# Shaping a nanobody against a DUF3343 protein

The starting design is a 120-residue nanobody that rests its three CDR loops and part of its framework against a DUF3343 domain-containing protein from Coprothermobacter proteolyticus. All structures and binding changes here are computed, not measured.

Target sequence: MEQHSTSGYYLITFPSVHHAMAFEDKARNGPLVFQLIPVPREISSSCGVAAKVQHITKEELLQLLREYNLSFSGVYFYADDGFSKPQRVL

Starting design: QVQLQESGGGLVQAGGSLRLSCAASGSTSGIVNMGWYRQAPGKQRELVAHSDRQGKAIYADSVKGRFTISRDNAKNTVYLQMNSLKPEDTAVYYCNAVVRISRSERTRYWGQGTQVTVSS

Predicted starting complex, target first:
């Protein structure tokens, strides 16, 4: 059985660009499907880079974030409906 | 495209061992990570172990010390050695590969799964 993304994706925000780069370095060859993007303006006015993470459940993402032992500011869920507001999940 | 085929599942007594294999085929040059997930009935799928091309491995806390992931890069195959098996390890085990499409973009492929049943 294959588990697709649960109708959306996650966005990880970071305290600084340096934290985002540390995340990328550690996650580069890891199991996450991610893409670095500019932080959406509805989320934060301070951090310039976020990680968009796809094809993952909340539980799996939280497990992997714990394993990376990295600083991050927040985790948001974006539904694949094009109109729902992002939901902060951590 | 990448295709993944798991093997090595089965029924085993508690305390026993099994070795799972997952062979990747197709466009395998972009694979950056391979790993194992499992899903028990009525539960969410969880990560068990994953390994990069260099053999660096990360394990779920529940399997550390009992399971070992390894790779044969020449065969594009990943293995999971499962020792000291417990009834709570009973699940369908899925192989996963993460493939880099571009500098900043990746995707995942999943196998069909192999059943592991640990009897007390």

Numbering is sequential along each chain, with no antibody scheme. The binder's V32, N33, H50, D52 and V98 gather around the target's N29–P31 loop segment, while its Y37, Q44, L47 and I58 meet a helix carrying E59, E60, Q63, L64 and E67. In CDR3, R106 hydrogen-bonds to the backbone of target R28, and R108 forms a salt bridge with target E60.

## CDR1 and CDR3 at the target's loop

Assuming the N33S + T107N variant were built, would it beat the starting design at binding? The prediction is yes. In CDR1, the shorter serine moves its hydrogen bond from the backbone of target N29 to that of G30, giving up packing against N29 and P31. In CDR3, N107 only grazes target V33 and H55. Serine may fit the loop more comfortably, though neither mutation is isolated. Both carry forward as the running best.

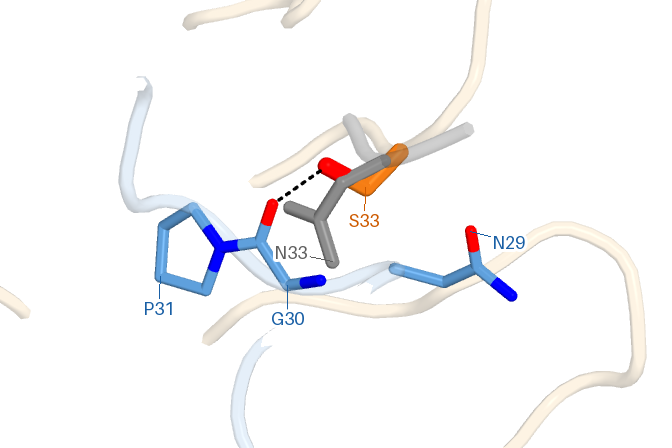
N33S beside target N29, G30 and P31, with the old side chain gray, the new one orange and target residues blue. In every panel, a dashed line is a polar contact in that particular model; the text goes by what most predictions agree on, which may be fewer bonds.

Say we engineered S33G + D52A + R106I into the binder: gain, loss, or no real change? A predicted loss, and the variant cannot be placed reliably. It removes the side chains that bond to the backbone of target G30 and R28, and trims CDR2's contact with N29. Exposed backbone plausibly needs polar partners here.

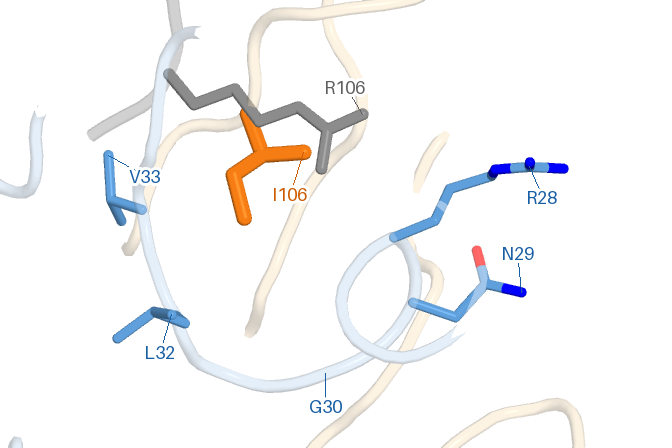
R106I near target R28, N29, G30, L32 and V33.

Does R106N + N107V strengthen or weaken the complex? Neither, in the model, so the running best stays. N106 leaves target R28 for hydrogen bonds to the backbone of L32 and F34, while V107 skims V33. The pose shifts, and binder S33 and L47 lose their bonds to target G30 and Q63, so gains and losses may cancel.

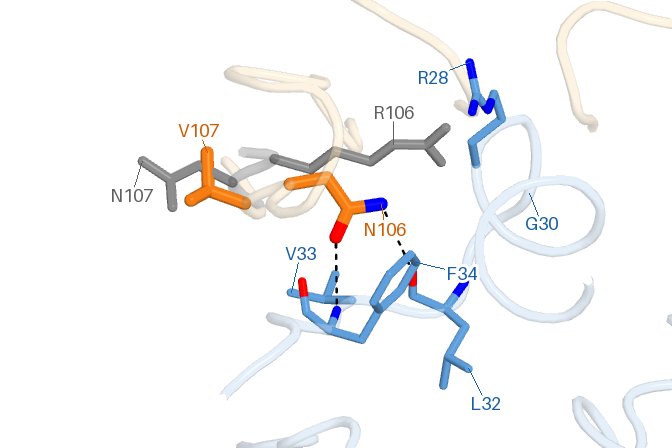
R106N + N107V near target R28, L32, V33 and F34, with the old binder laid onto the new pose.

Is it true that V98P + R106I + R108Y would leave binding unaffected? No, predicted binding drops sharply, and no dependable pose emerges. These CDR3 positions contact target P31, R28 and E60, respectively, in the running best. Tyrosine cannot replace a salt bridge, isoleucine's side chain cannot hydrogen-bond, and proline constrains the backbone. Any of these could contribute.

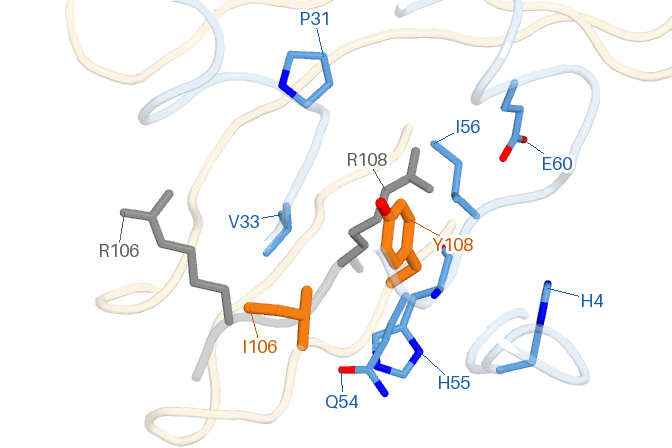
R108Y + R106I with target P31, V33, H55 and E60.

## CDR2 and the target's helix

Does V32S + I58F weaken or strengthen binding? It weakens it, by prediction. In CDR1, S32 still touches target N29. In CDR2, F58 keeps target Y68 but loses E67, and binder S33 loses its bond to target G30. The bulkier ring may seat less well against the helix, despite new links from binder H50 and R106 to target Y68 and E24.

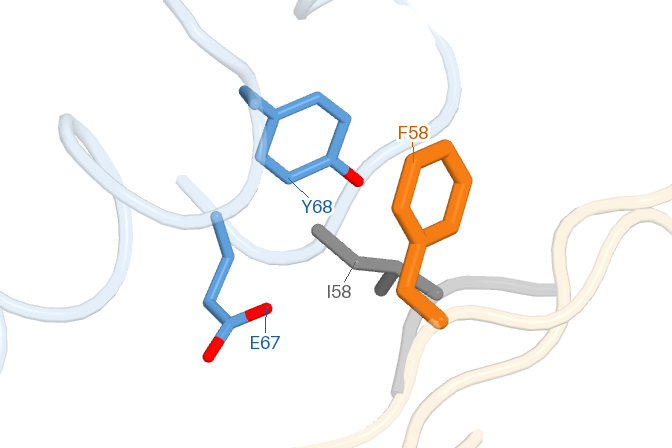
I58F beside target E67 and Y68.

If the V32S + D52E variant were built, would it beat the running best? Probably not; they are predicted to be even, and it is not kept. S32 stays against target N29, and the longer glutamate reaches G30 and hydrogen-bonds to Y68. Framework contacts with target E59, L64 and E67 disappear, perhaps offsetting that reach.

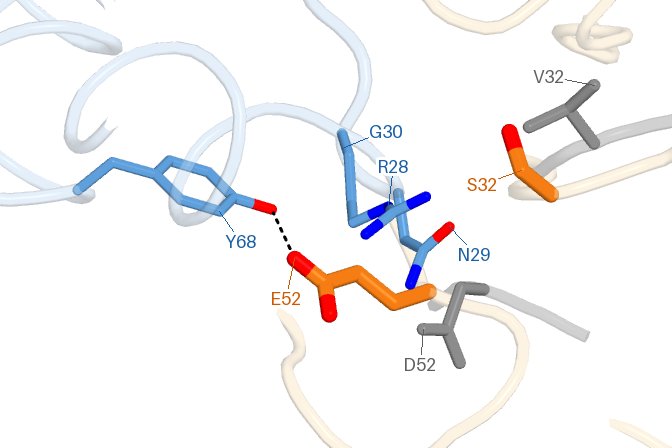
D52E + V32S near target R28, N29, G30 and Y68.

Say we introduced Q54E + N107T: gain, loss, or no real change? No real change in computed binding, so the running best stands. CDR2 position 54 has no lasting target contact with either side chain, and position 107 remains at the fringe of target V33. Both seem to contribute little.

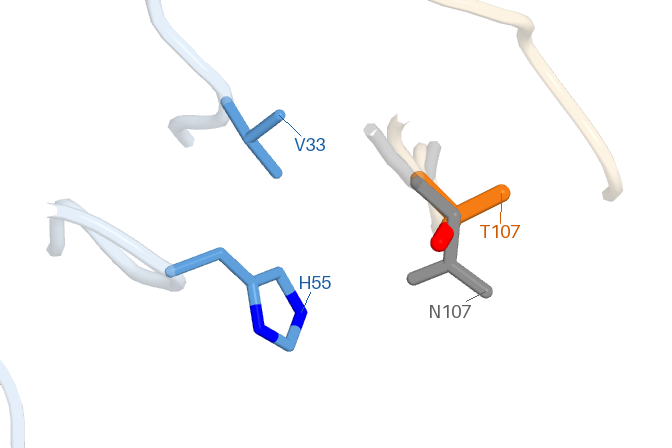
N107T beside target V33 and H55.

## The CDR loops around target R28–F34

Does Y59F + I101L + R106Q strengthen or weaken the complex? It strengthens the modelled complex, and all three mutations join the running best. Q106 hydrogen-bonds to the backbone of target F34, where arginine bonded to R28. CDR2's F59 still only brushes target E67, and CDR3's L101 makes no steady contact. The pose shifts, adding a salt bridge from binder K64 to target E67 while binder S33 loses its hydrogen bond. Removing a positive charge near target R28 may help, but the credit belongs to the set.

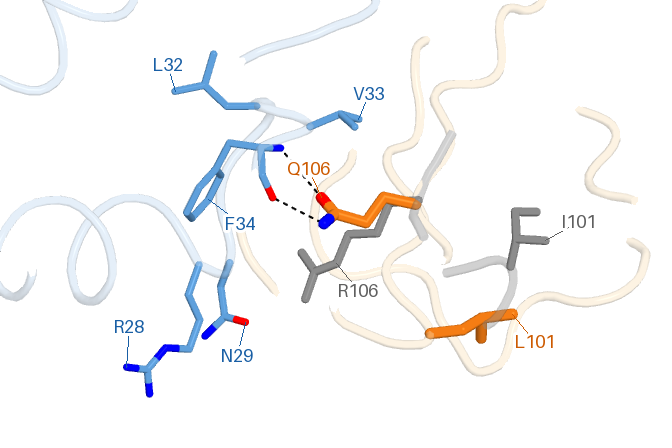
R106Q + I101L with target R28, N29, L32, V33 and F34.

Is it true that S33R + R108L would leave binding unaffected? No, it is expected to fall steeply, and the model finds no convincing arrangement. Leucine cannot keep the salt bridge to target E60, and arginine probably crowds the spot where serine rests against target G30.

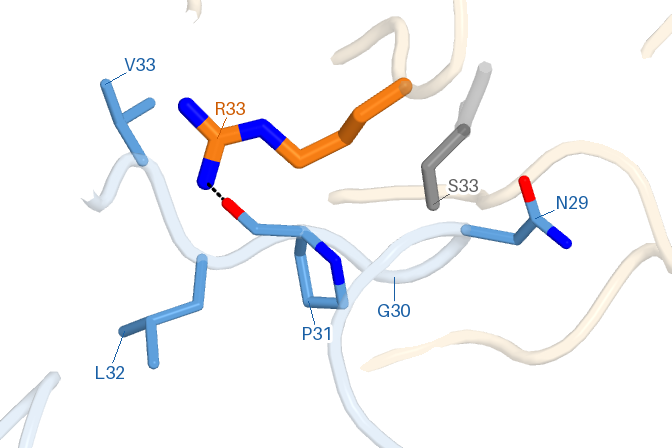
S33R by the target loop from N29 to V33.

Does S33M + R100M weaken or strengthen binding? It greatly weakens predicted binding, leaving the pose uncertain. CDR3's R100 only grazes target R28 and F34, so suspicion leans toward the long methionine at 33, beside target G30. R100 could still matter to the shape of its own loop.

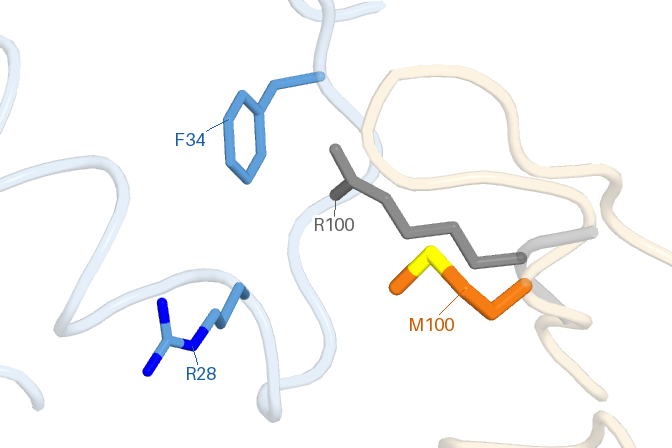
R100M near target R28 and F34.

Assuming S33A + V98Y + R100Y were built, would it beat the running best? Probably not; it is predicted to fall far short, with no trustworthy placement. Alanine removes serine's hydroxyl near target G30, and two large rings enter CDR3. One replaces the compact valine against target P31 and V33, where room may be scarce.

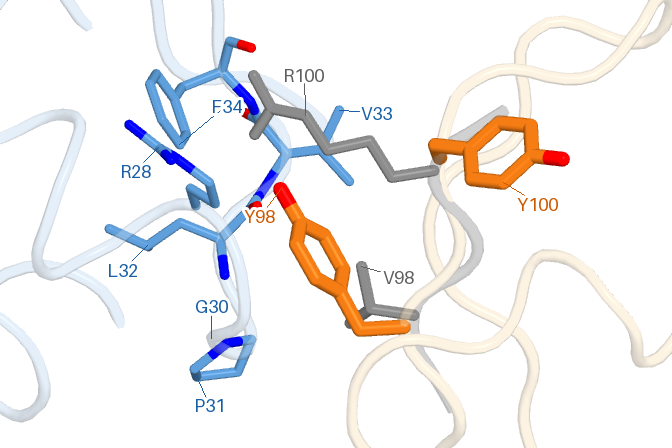
V98Y + R100Y near target R28, P31, V33 and F34, with the variant laid onto the earlier design's pose.

Say we made S33G + V98L: gain, loss, or no real change? A large computed loss, with no settled pose to inspect. Glycine may loosen CDR1 beside target G30. Leucine is hydrophobic like valine, but its length and branching may fit poorly against target P31 and V33.

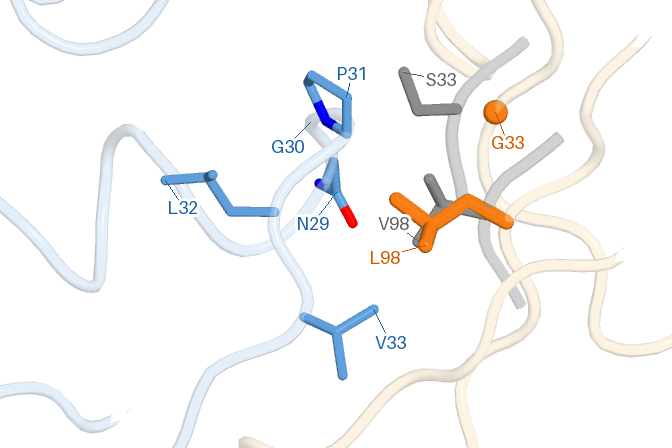
V98L + S33G by the target loop from N29 to V33.

Does S33R + I58R strengthen or weaken the complex? The model says it weakens it severely, and cannot place the binder with confidence. Arginine at 58 might seem a partner for target E67, but it replaces an isoleucine nestled against E67 and Y68. With a bulky side chain also arriving beside target G30, its own effect remains unknown.

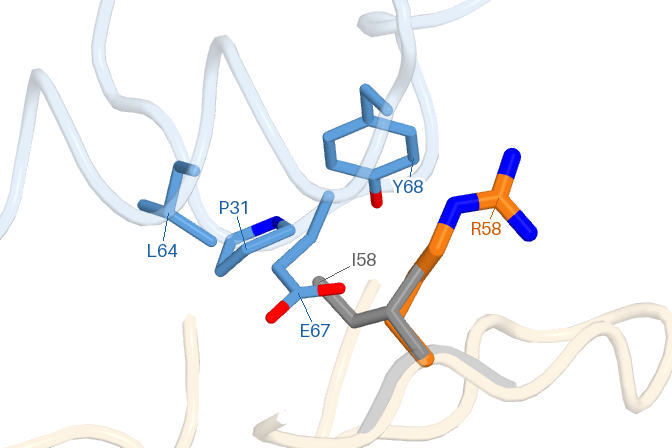
I58R near target P31, L64, E67 and Y68, with the variant laid onto the earlier design's pose.

## CDR3 positions 106 to 108

Is it true that D52N + Q106N + N107T would leave binding unaffected? No, predicted binding drops. N52 still touches target N29, and T107 skims V33. N106 bonds to the backbone of target L32 as well as F34, and binder S104 gains a backbone bond with target L36. These added contacts do not explain the decline.

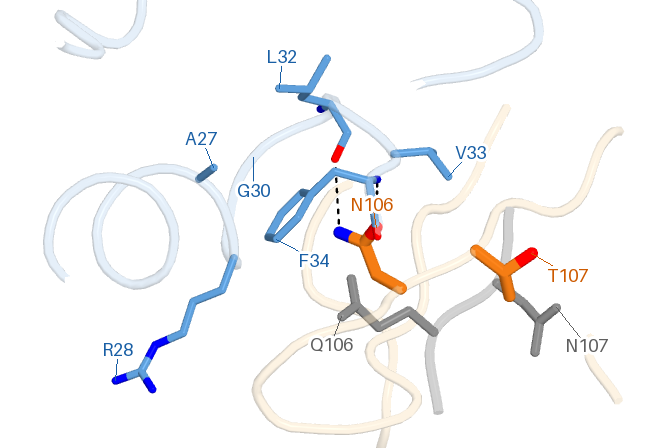
Q106N + N107T near target L32, V33 and F34, with the old binder laid onto the new pose.

Does K56R + R108K weaken or strengthen binding? It strengthens predicted binding, and both mutations are kept. CDR2 position 56 has no stable target contact before or after. K108 retains the salt bridge with target E60 and the packing against V33, and adds hydrogen bonds to the backbone of P31 and H55. Binder S33 now bonds to target N29, although the links from binder K64 to target E67 and from Q106 to F34 are lost. Lysine's compact charged tip may suit this site, though it is not tested alone.

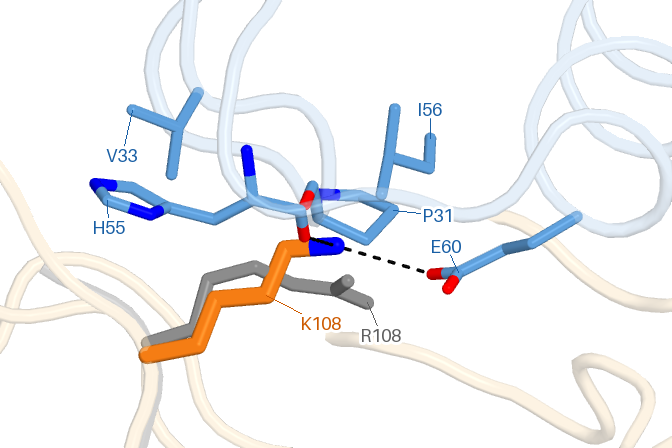
R108K among target P31, V33, H55, I56 and E60.

Were S33H + Q106Y + K108F built, would it beat the running best? Probably not; its computed binding is far poorer and its pose unresolved. Rings replace the polar side chains beside target G30 and V33. Phenylalanine at 108 offers neither the charge for target E60 nor lysine's hydrogen bonds, a likely part of the loss.

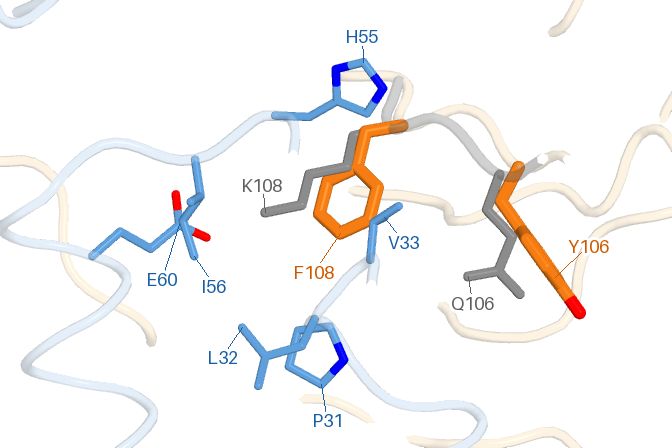
K108F + Q106Y near target P31, V33, H55 and E60, with the variant laid onto the earlier design's pose.

## The whole interface

The best design overall carries N33S + K56R + Y59F + I101L + R106Q + T107N + R108K. It is predicted to bind far better than the start, with moderate confidence in its interface.

Final design: QVQLQESGGGLVQAGGSLRLSCAASGSTSGIVSMGWYRQAPGKQRELVAHSDRQGRAIFADSVKGRFTISRDNAKNTVYLQMNSLKPEDTAVYYCNAVVRLSRSEQNKYWGQGTQVTVSS

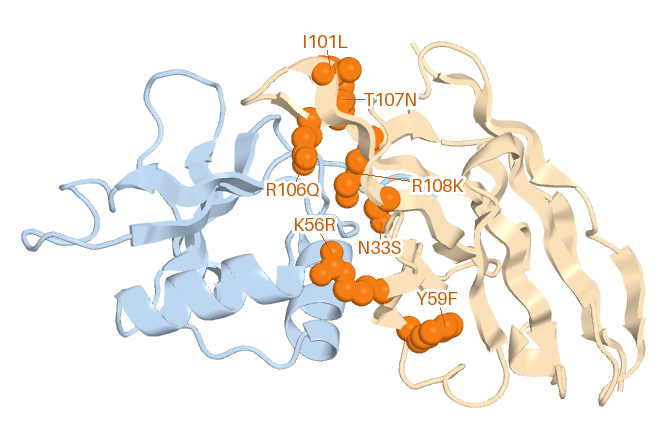
The final complex, with the target pale blue, the binder pale orange and side chains that differ from the start as orange spheres.

What does this target want from a binder? At its N29–V33 loop, the predictions favor a small, polar serine at binder position 33 and a compact valine at 98. They favor a positive charge at 108, with lysine reaching both target E60 and nearby backbone, and a neutral, polar glutamine at 106. Along the target's helix, the favored design keeps isoleucine at 58 and the untested framework contacts of Y37, Q44, L47 and D61. Binder positions 54 and 107 appear more tolerant.

The predictions disfavor bulk or loss of the hydroxyl at 33, proline or larger residues at 98, an uncharged 108, and phenylalanine or arginine at 58. Because the mutations come in groups, each preference is an inference, and extra hydrogen bonds alone do not guarantee better predicted binding.